The target was methylated-DNA--protein-cysteine methyltransferase from Actinomycetota.

Target sequence: MTPTDLHRRTLASPIGTLTLVASDAGLRAVLWPDERTGRVPLPEAIPEDPDHPVLVAAADQLEEWFAGDRTDFDLPLDPAGTAFQQAVWQALAAIPHGRTRTYGDVAEAAVGDRGRARAVGAAIGRNPLSIVVPCHRVVGADGSLTGFAGGLEVKRRLLDHESGAAALPLGGT

Starting minibinder (74 residues): SEDDAEIDALYAKLSPEQRELFDNLYHELSIAGVPDSVILERLREFKRTRPLDLESFREFVAEMREVIRAYAAQ

In silico complex, binder last:
Amino acid sequence: MTPTDLHRRTLASPIGTLTLVASDAGLRAVLWPDERTGRVPLPEAIPEDPDHPVLVAAADQLEEWFAGDRTDFDLPLDPAGTAFQQAVWQALAAIPHGRTRTYGDVAEAAVGDRGRARAVGAAIGRNPLSIVVPCHRVVGADGSLTGFAGGLEVKRRLLDHESGAAALPLGGT
Amino acid sequence: SEDDAEIDALYAKLSPEQRELFDNLYHELSIAGVPDSVILERLREFKRTRPLDLESFREFVAEMREVIRAYAAQ
């Protein structure tokens, strides 16, 4: 039971089965195959509706993105979060495909204050729209991979895919 | 908040390398949903009992990763 009507579908991908959630206002969540309970707050029961227009568009664009045919998403987004979280997620969305930023860079972009990098890290960990809002593009100043809700191996594969260093290994079947 | 001010005061004393470790740790703690009260309790104990140098701080981060693993298993 929820005051907002949500719809879900799954999407097979090279990194496993993703779960997509939408409201009538836009894409609410893109969940990892091994998504941890509670990281993205959602009702326990969300009806399957694979033909919902937002879910069709998101699935199509994600398939194109995995195939290397798309670098940016053109989707209505409806992430739930605080004003601070949404500012951080908007700053993440602005990181260009194939580029990376540090926590401090994101803090500067989101709120004009590199001193907020710790709080930014917390907000990045709550990103409800994996891949579409590209938290995988945040790395340490020394280039080290940092935390990632989908796991560090997946993060490495996504970054390599974007840089053109490697195709994602599960061919288009 | 007063908890944020306490954490910010420690953060100001950290080296750049320690700050990177802490930013990343906070990202990981957030992913796992570790409550702020747990983080603060462990941080206060660290401040009371161990020097603020890079090796000790790396050990603290490693300990917090075990806490993350426990929360992720719930």
């Amino acid at each position: 039971m929820t005051p907002t009507d949500l719809h879900r579908r799954t999407l097979a991908s090279p990194i496993g089965t993703l779960t997509l959630v939408a409201s009538d206002a836009g894409l609410r969540a893109v969940l990892w195959p091994d998504e941890r309970t509670g990281r993205v707050p959602l009702p326990e029961a969300i009806p399957e509706d694979p033909d919902h227009p937002v879910l069709v568009a998101a699935a199509d664009q994600l398939e194109e993105w995995f195939a290397g045919d798309r670098t940016d998403f053109d989707l209505p987004l409806d992430p739930a979060g605080t004003a601070f979280q949404q500012a951080v997620w908007q700053a993440l969305a602005a990181i260009p495909h194939g580029r990376t930023r540090t926590y401090g860079d994101v803090a500067e972009a989101a709120v004009g204050d590199r001193g907020r990098a710790r709080a930014v890290g917390a907000a990045i960990g709550r990103n409800p729209l994996s891949i579409v809002v590209p938290c995988h593009r945040v790395v340490g100043a020394d280039g080290s991979l940092t935390g990632f809700a989908g796991g560090l191996e997946v993060k490495r594969r996504l970054l390599d895919h974007e840089s053109g260093a490697a195709a994602l290994p599960l061919g288009g079947t | 908040s007063e908890d944020d001010a306490e954490i910010d005061a420690l953060y100001a004393k950290l080296s750049p390398e320690q700050r990177e470790l802490f930013d990343n740790l906070y990202h990981e703690l957030s992913i796992a949903g570790v409550p702020d009260s747990v983080i603060l309790e462990r941080l206060r104990e660290f401040k009371r009992t161990r020097p603020l140098d890079l090796e000790s701080f790396r050990e603290f981060v490693a300990e917090m990763r075990e806490v993350i693993r426990a929360y992720a298993a719930q």

All structures and effects on binding were computed predictions, not measurements.

Step 1 combined the binder substitutions F22Q, D23F and A72Q. In helix 2, F22 had rested against target R118, while D23 had contacted target Y103 and A117 and hydrogen-bonded to the R118 backbone. A72, in helix 4, had no stable target contact. Predicted binding was greatly diminished by the combination. The variant could not be placed reliably on the target. Losing an aromatic contact and forcing a bulky ring into a polar site were both plausible causes.

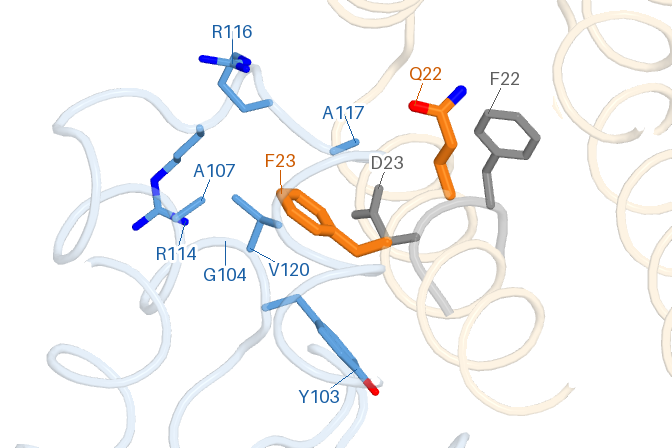
Binder substitutions D23F and F22Q near target Y103, A117 and V120, with old side chains in gray, new ones in orange and target residues in blue. In every panel, a dashed line is a polar contact in that particular model; the text counts only contacts that most of the models share.

Step 2 introduced D4E in helix 1, where the aspartate had only grazed target R118. Checked in silico, it looked like an upgrade, and the variant became the running best. E4 also only grazed R118, but binder D23 gained contact with that arginine and binder I31 with target G147. The longer side chain may have presented its negative charge to R118 more favorably, although its own contacts did not explain the gain.

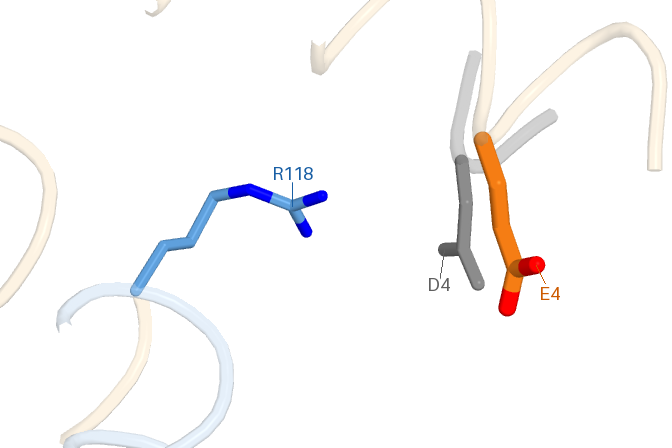
Binder substitution D4E beside target R118.

Step 3 made A72L in helix 4, where the alanine had no persistent contact with the target. Bearing this substitution, the binder was predicted to bind less strongly than the running best, and A72 was retained. The leucine brushed target R36. A larger hydrophobic group may have been a poor neighbor for that charged loop residue, but so marginal a contact offered little explanation.

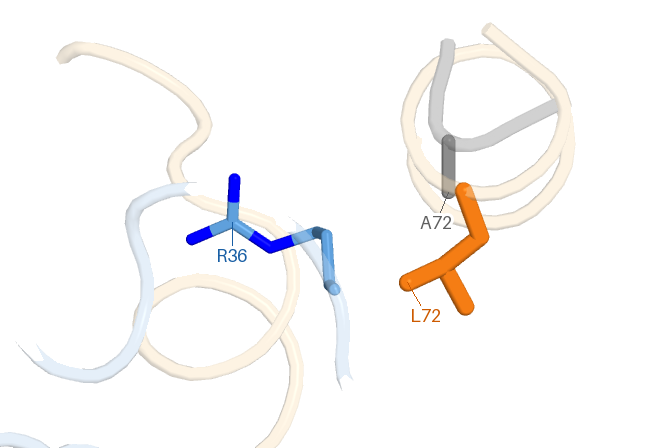
Binder substitution A72L near target R36, with the old binder laid onto the new pose.

Step 4 paired I7H in helix 1 with Y26W in helix 2. Both original residues had lain against target R118. The computed verdict on the pair was a probable severe impairment, and neither was kept. No dependable binding pose emerged. A more polar residue at position 7 or a larger ring at position 26 could have disturbed the fit around the arginine, whose aliphatic stem and flat charged end suit hydrophobic and aromatic neighbors.

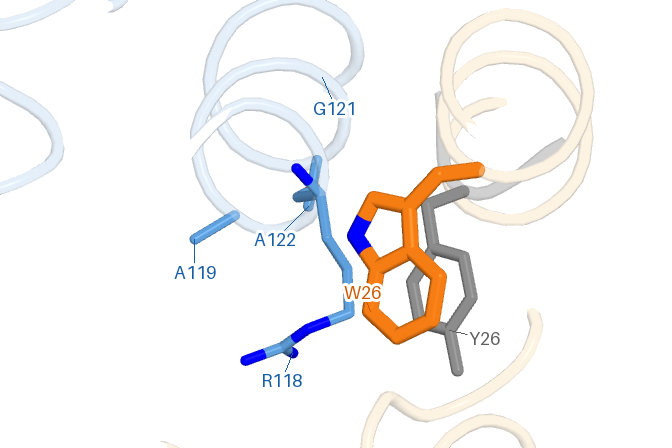
Binder substitution Y26W with target R118, A119, G121 and A122.

Step 5 examined E20D, Y26G and H27Q, all in helix 2. E20 had contacted target G140 and A141 and hydrogen-bonded to the A141 backbone, close to the like-charged target D142. Y26 had leaned on target R118, and H27 had hydrogen-bonded to target Y103 while fitting against Y103, G121, I124 and G147. Modelled binding was sharply diminished, and the set was discarded.

Q27 kept the histidine's partners and added target G125 and a hydrogen bond to the G147 backbone, but D20 and G26 scarcely reached the target. Binder D23 lost its hold on target R118, and binder N24 its hydrogen bond to target Y103. Glycine removed an aromatic ring and tends to loosen helices, making Y26G a likely contributor, though it was not tested alone.

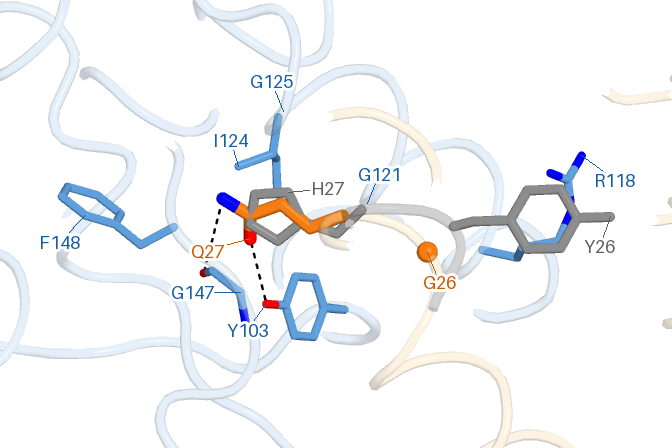
Binder substitutions H27Q and Y26G with target Y103, R118, G121, I124 and G147.

Step 6 made H27N, S30A and I31E along helix 2. H27 had hydrogen-bonded to target Y103. S30 had bonded to the backbone of target A122 and touched G125 and R126, while I31 had covered target G125, G147, F148 and A149. In silico, the trio looked like a major downgrade, so the running best stood. The complex could not be modelled with confidence. The substitutions shortened one side chain, removed a hydroxyl and put a charge against a largely nonpolar patch, any of which might have been costly.

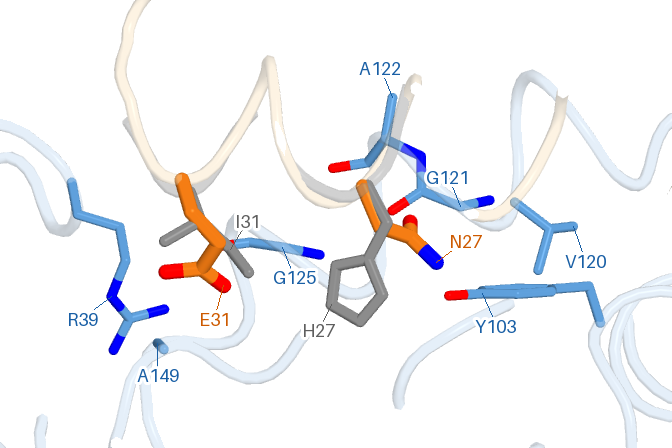
Binder substitutions I31E and H27N near target R39, Y103, G125 and A149, with the variant laid onto the earlier design's pose.

Step 7 combined D3E, H27F and S30K. D3, in helix 1, had no lasting target contact, whereas H27 and S30 had hydrogen-bonded to target Y103 and the A122 backbone, respectively. Bearing these substitutions, the binder was expected to bind far less strongly, and none was carried forward. Its position on the target was uncertain. Phenylalanine cannot reproduce the histidine's side-chain hydrogen bond, and lysine may have been too long for a site so close to the target helix.

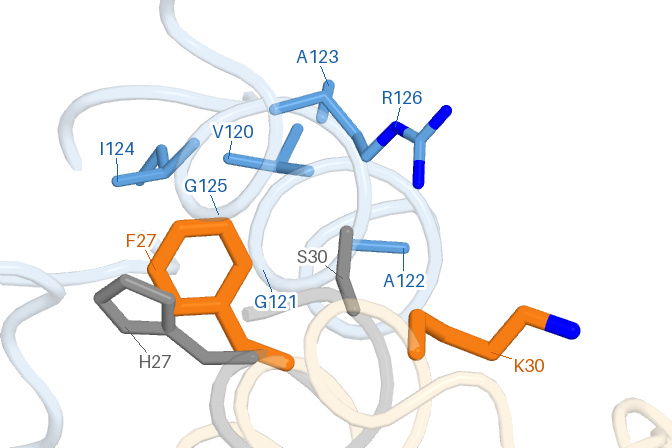
Binder substitutions H27F and S30K near target G121, A122, I124 and R126, with the variant laid onto the earlier design's pose.

Step 8 introduced E20H alone, replacing the glutamate that had touched target G140 and A141 and bonded to the A141 backbone. The prediction was a probable large impairment, and E20 stayed. H20 still contacted A141 but lacked the hydrogen bond and the G140 contact. Binder Y26 gained target A122, but binder N24 lost target Y103, and binder D23 no longer packed against target R118. The ring seemed to suit this target loop poorly, unsettling the next turn of helix 2 even though it removed a negative charge near target D142.

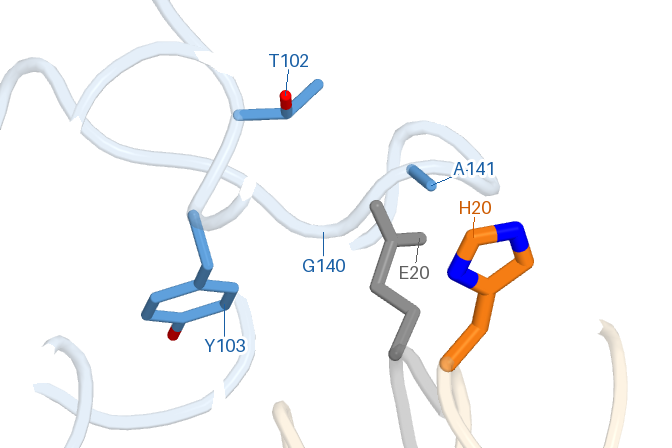
Binder substitution E20H with target T102, Y103, G140 and A141.

Step 9 examined S37A in helix 3 together with A72L in helix 4. Neither original residue had steadily contacted the target. Predicted binding was greatly diminished, and both were dropped. A37 made no stable contact, and L72 again just skimmed target R36. The loss exceeded that from A72L alone, suggesting an added cost from S37A, perhaps within the binder's own fold. The interface contacts did not account for it.

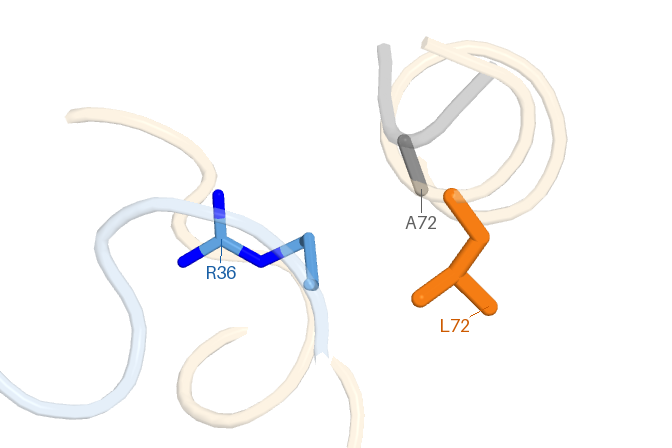
Binder substitution A72L and target R36, with the old binder superimposed on the new pose.

Step 10 made D23N and N24P in helix 2 and L52P in a loop. D23 had contacted target Y103, A117 and R118 and bonded to the R118 backbone. N24 had touched target Y103 and T146 and hydrogen-bonded to Y103 and the G147 backbone. L52 had no stable target contact. Checked in silico, the set looked like an upgrade, and all three joined D4E in the running best.

N23 preserved the backbone hydrogen bond and the contacts with target Y103 and A117. P24 rested on Y103 without the former hydrogen bonds, and P52 stayed out of the interface. Binder Y26 gained target A122 and binder E28 gained target G147, while binder E20 lost its G140 contact and its bond to A141. The prolines may have stiffened the binder or reseated helix 2 enough to outweigh the lost bonds, but no single substitution could be credited.

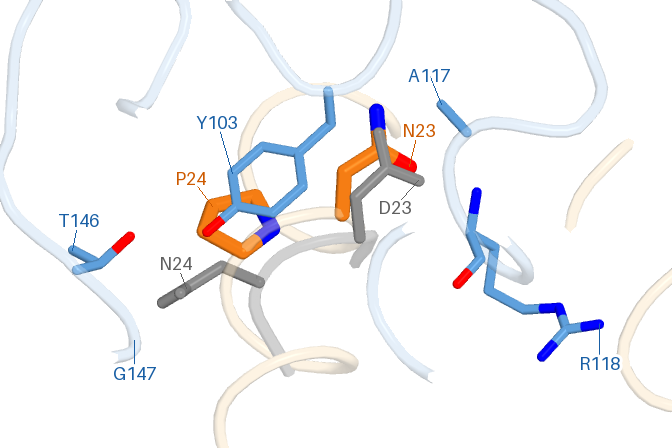
Binder substitutions D23N and N24P with target Y103, A117, R118, T146 and G147.

Step 11 paired the reversion E4D with P24G. In the running best, E4 had formed a salt bridge with target R118, and P24 had lain against target Y103. Bearing the pair, the binder was predicted to bind less strongly, so E4 and P24 remained. D4 kept the salt bridge and added a hydrogen bond from its own backbone to R118, whereas G24 made only glancing contact with target Y103 and T146. Binder E28 gained T146, and binder S30 lost a hydrogen bond to target R126. Glycine probably sacrificed packing and rigidity, and the reversion may also have undone the benefit of step 2.

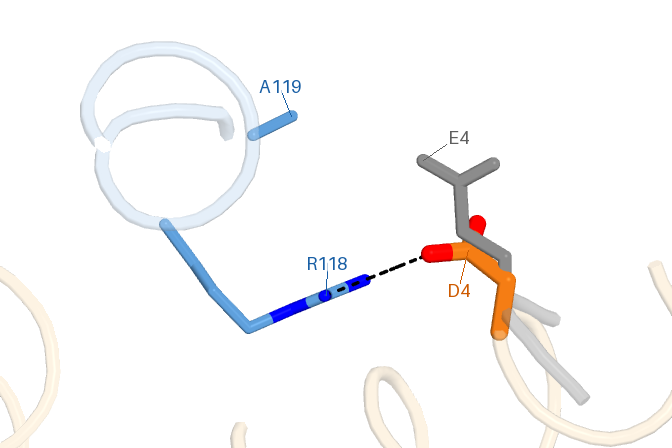
Binder substitution E4D with target R118 and A119.

Step 12 introduced I7Y and F22W, replacing two residues that had flanked target R118 from helices 1 and 2. The computed result was a probable severe impairment, and the running best was unchanged. No reliable pose was obtained. Both substitutions added bulk, so, as in step 4, the space around the arginine may have been too tight for larger rings.

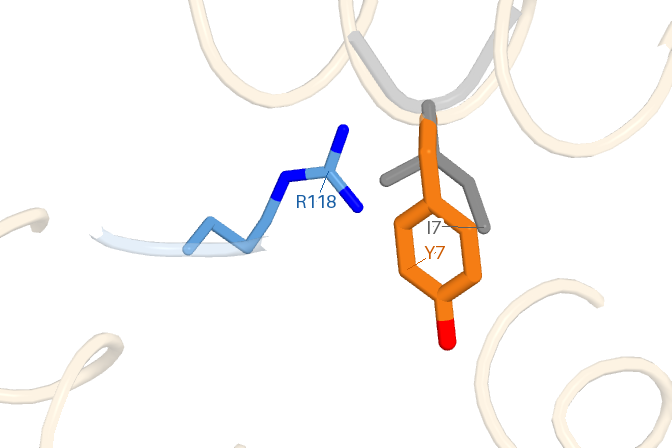
Binder substitution I7Y beside target R118.

Step 13 examined H27Y and S30K. H27 had sat among target Y103, G121, I124 and G147, bonded to Y103, and S30 had hydrogen-bonded to target A122 and R126. Modelled binding was strongly diminished, and the pair was set aside. The binding geometry was too uncertain to assign contacts. Tyrosine and lysine may have crowded a closely fitted, glycine-rich surface. Since S30K was also present in step 7, its cost could not be separated from that of either ring at position 27.

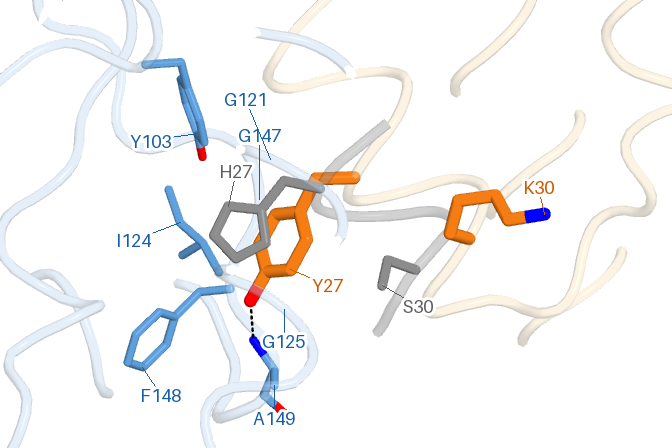
Binder substitutions H27Y and S30K with target Y103, G121, I124, G125 and F148.

Step 14 combined E20D in helix 2 with D36E in helix 3. By then E20 had contacted only target A141, and D36 had no steady partner on the target. In silico, the pair looked like an upgrade, and both entered the running best. D20 kept the A141 contact, E36 made no stable contact, and binder I7 no longer rested on target R118. These contacts did not explain the gain. The shorter acid may have suited the interface as rearranged in step 10, whereas in step 5 it had replaced a hydrogen-bonded glutamate alongside two other interface substitutions. A contribution from D36E remained possible.

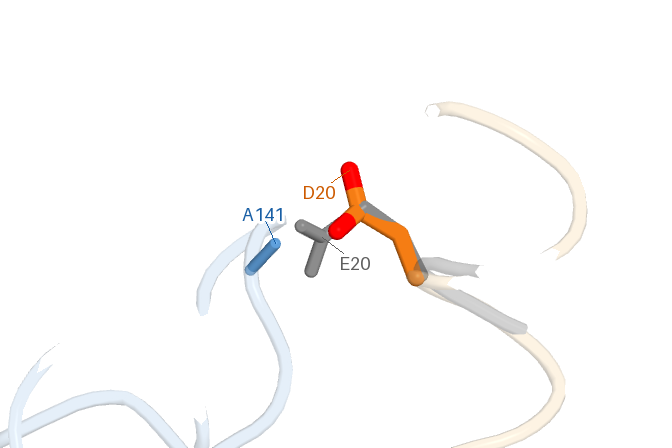
Binder substitution E20D beside target A141.

Step 15 made A62R in helix 4, where the alanine had no sustained target contact. Bearing this substitution, the binder was predicted to bind with about the same strength, and A62 was kept. R62 did not engage the target either, which probably explained why the added size and charge mattered little.

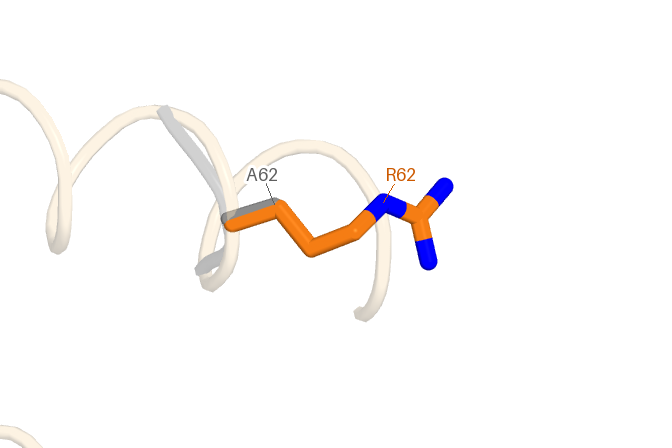
Binder substitution A62R, with no target residue close enough to be drawn.

The best design overall came from step 14 and carried D4E, E20D, D23N, N24P, D36E and L52P. It was predicted to bind far better than the starting design, with a confidently modelled interface.

Final sequence: SEDEAEIDALYAKLSPEQRDLFNPLYHELSIAGVPESVILERLREFKRTRPPDLESFREFVAEMREVIRAYAAQ

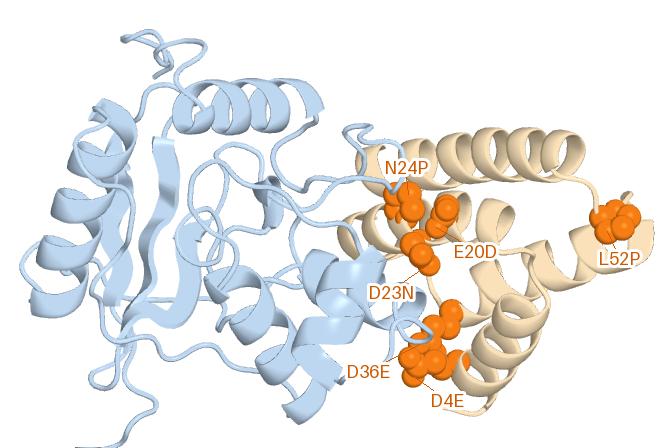
The whole final complex, with the target in pale blue, the binder in pale orange and side chains that differ from the start as orange spheres.

Taken together, the predictions favored a binder that surrounded target R118 with acids for salt bridges (E4 and D8) and aromatic rings for packing (Y11, F22 and Y26). Along helix 2, they favored an acid at position 20 against target A141, a small polar residue at 23 bonded to the R118 backbone, and proline at 24 against target Y103 and T146. Further along, the favored design used histidine at 27 to bond to Y103, E28 and the small S30 to bond to the backbones of target G147 and A122, and hydrophobic I31 to cover target G125, F148 and A149, its backbone bonding to target R36.

The predictions disfavored histidine at binder position 20 and leucine at 72. They also disfavored combinations that included larger rings at 7, 22 or 26, phenylalanine at 23, glycine at 24 or 26, any tested replacement of H27, lysine at 30 or an acid at 31, although those substitutions were never assessed singly.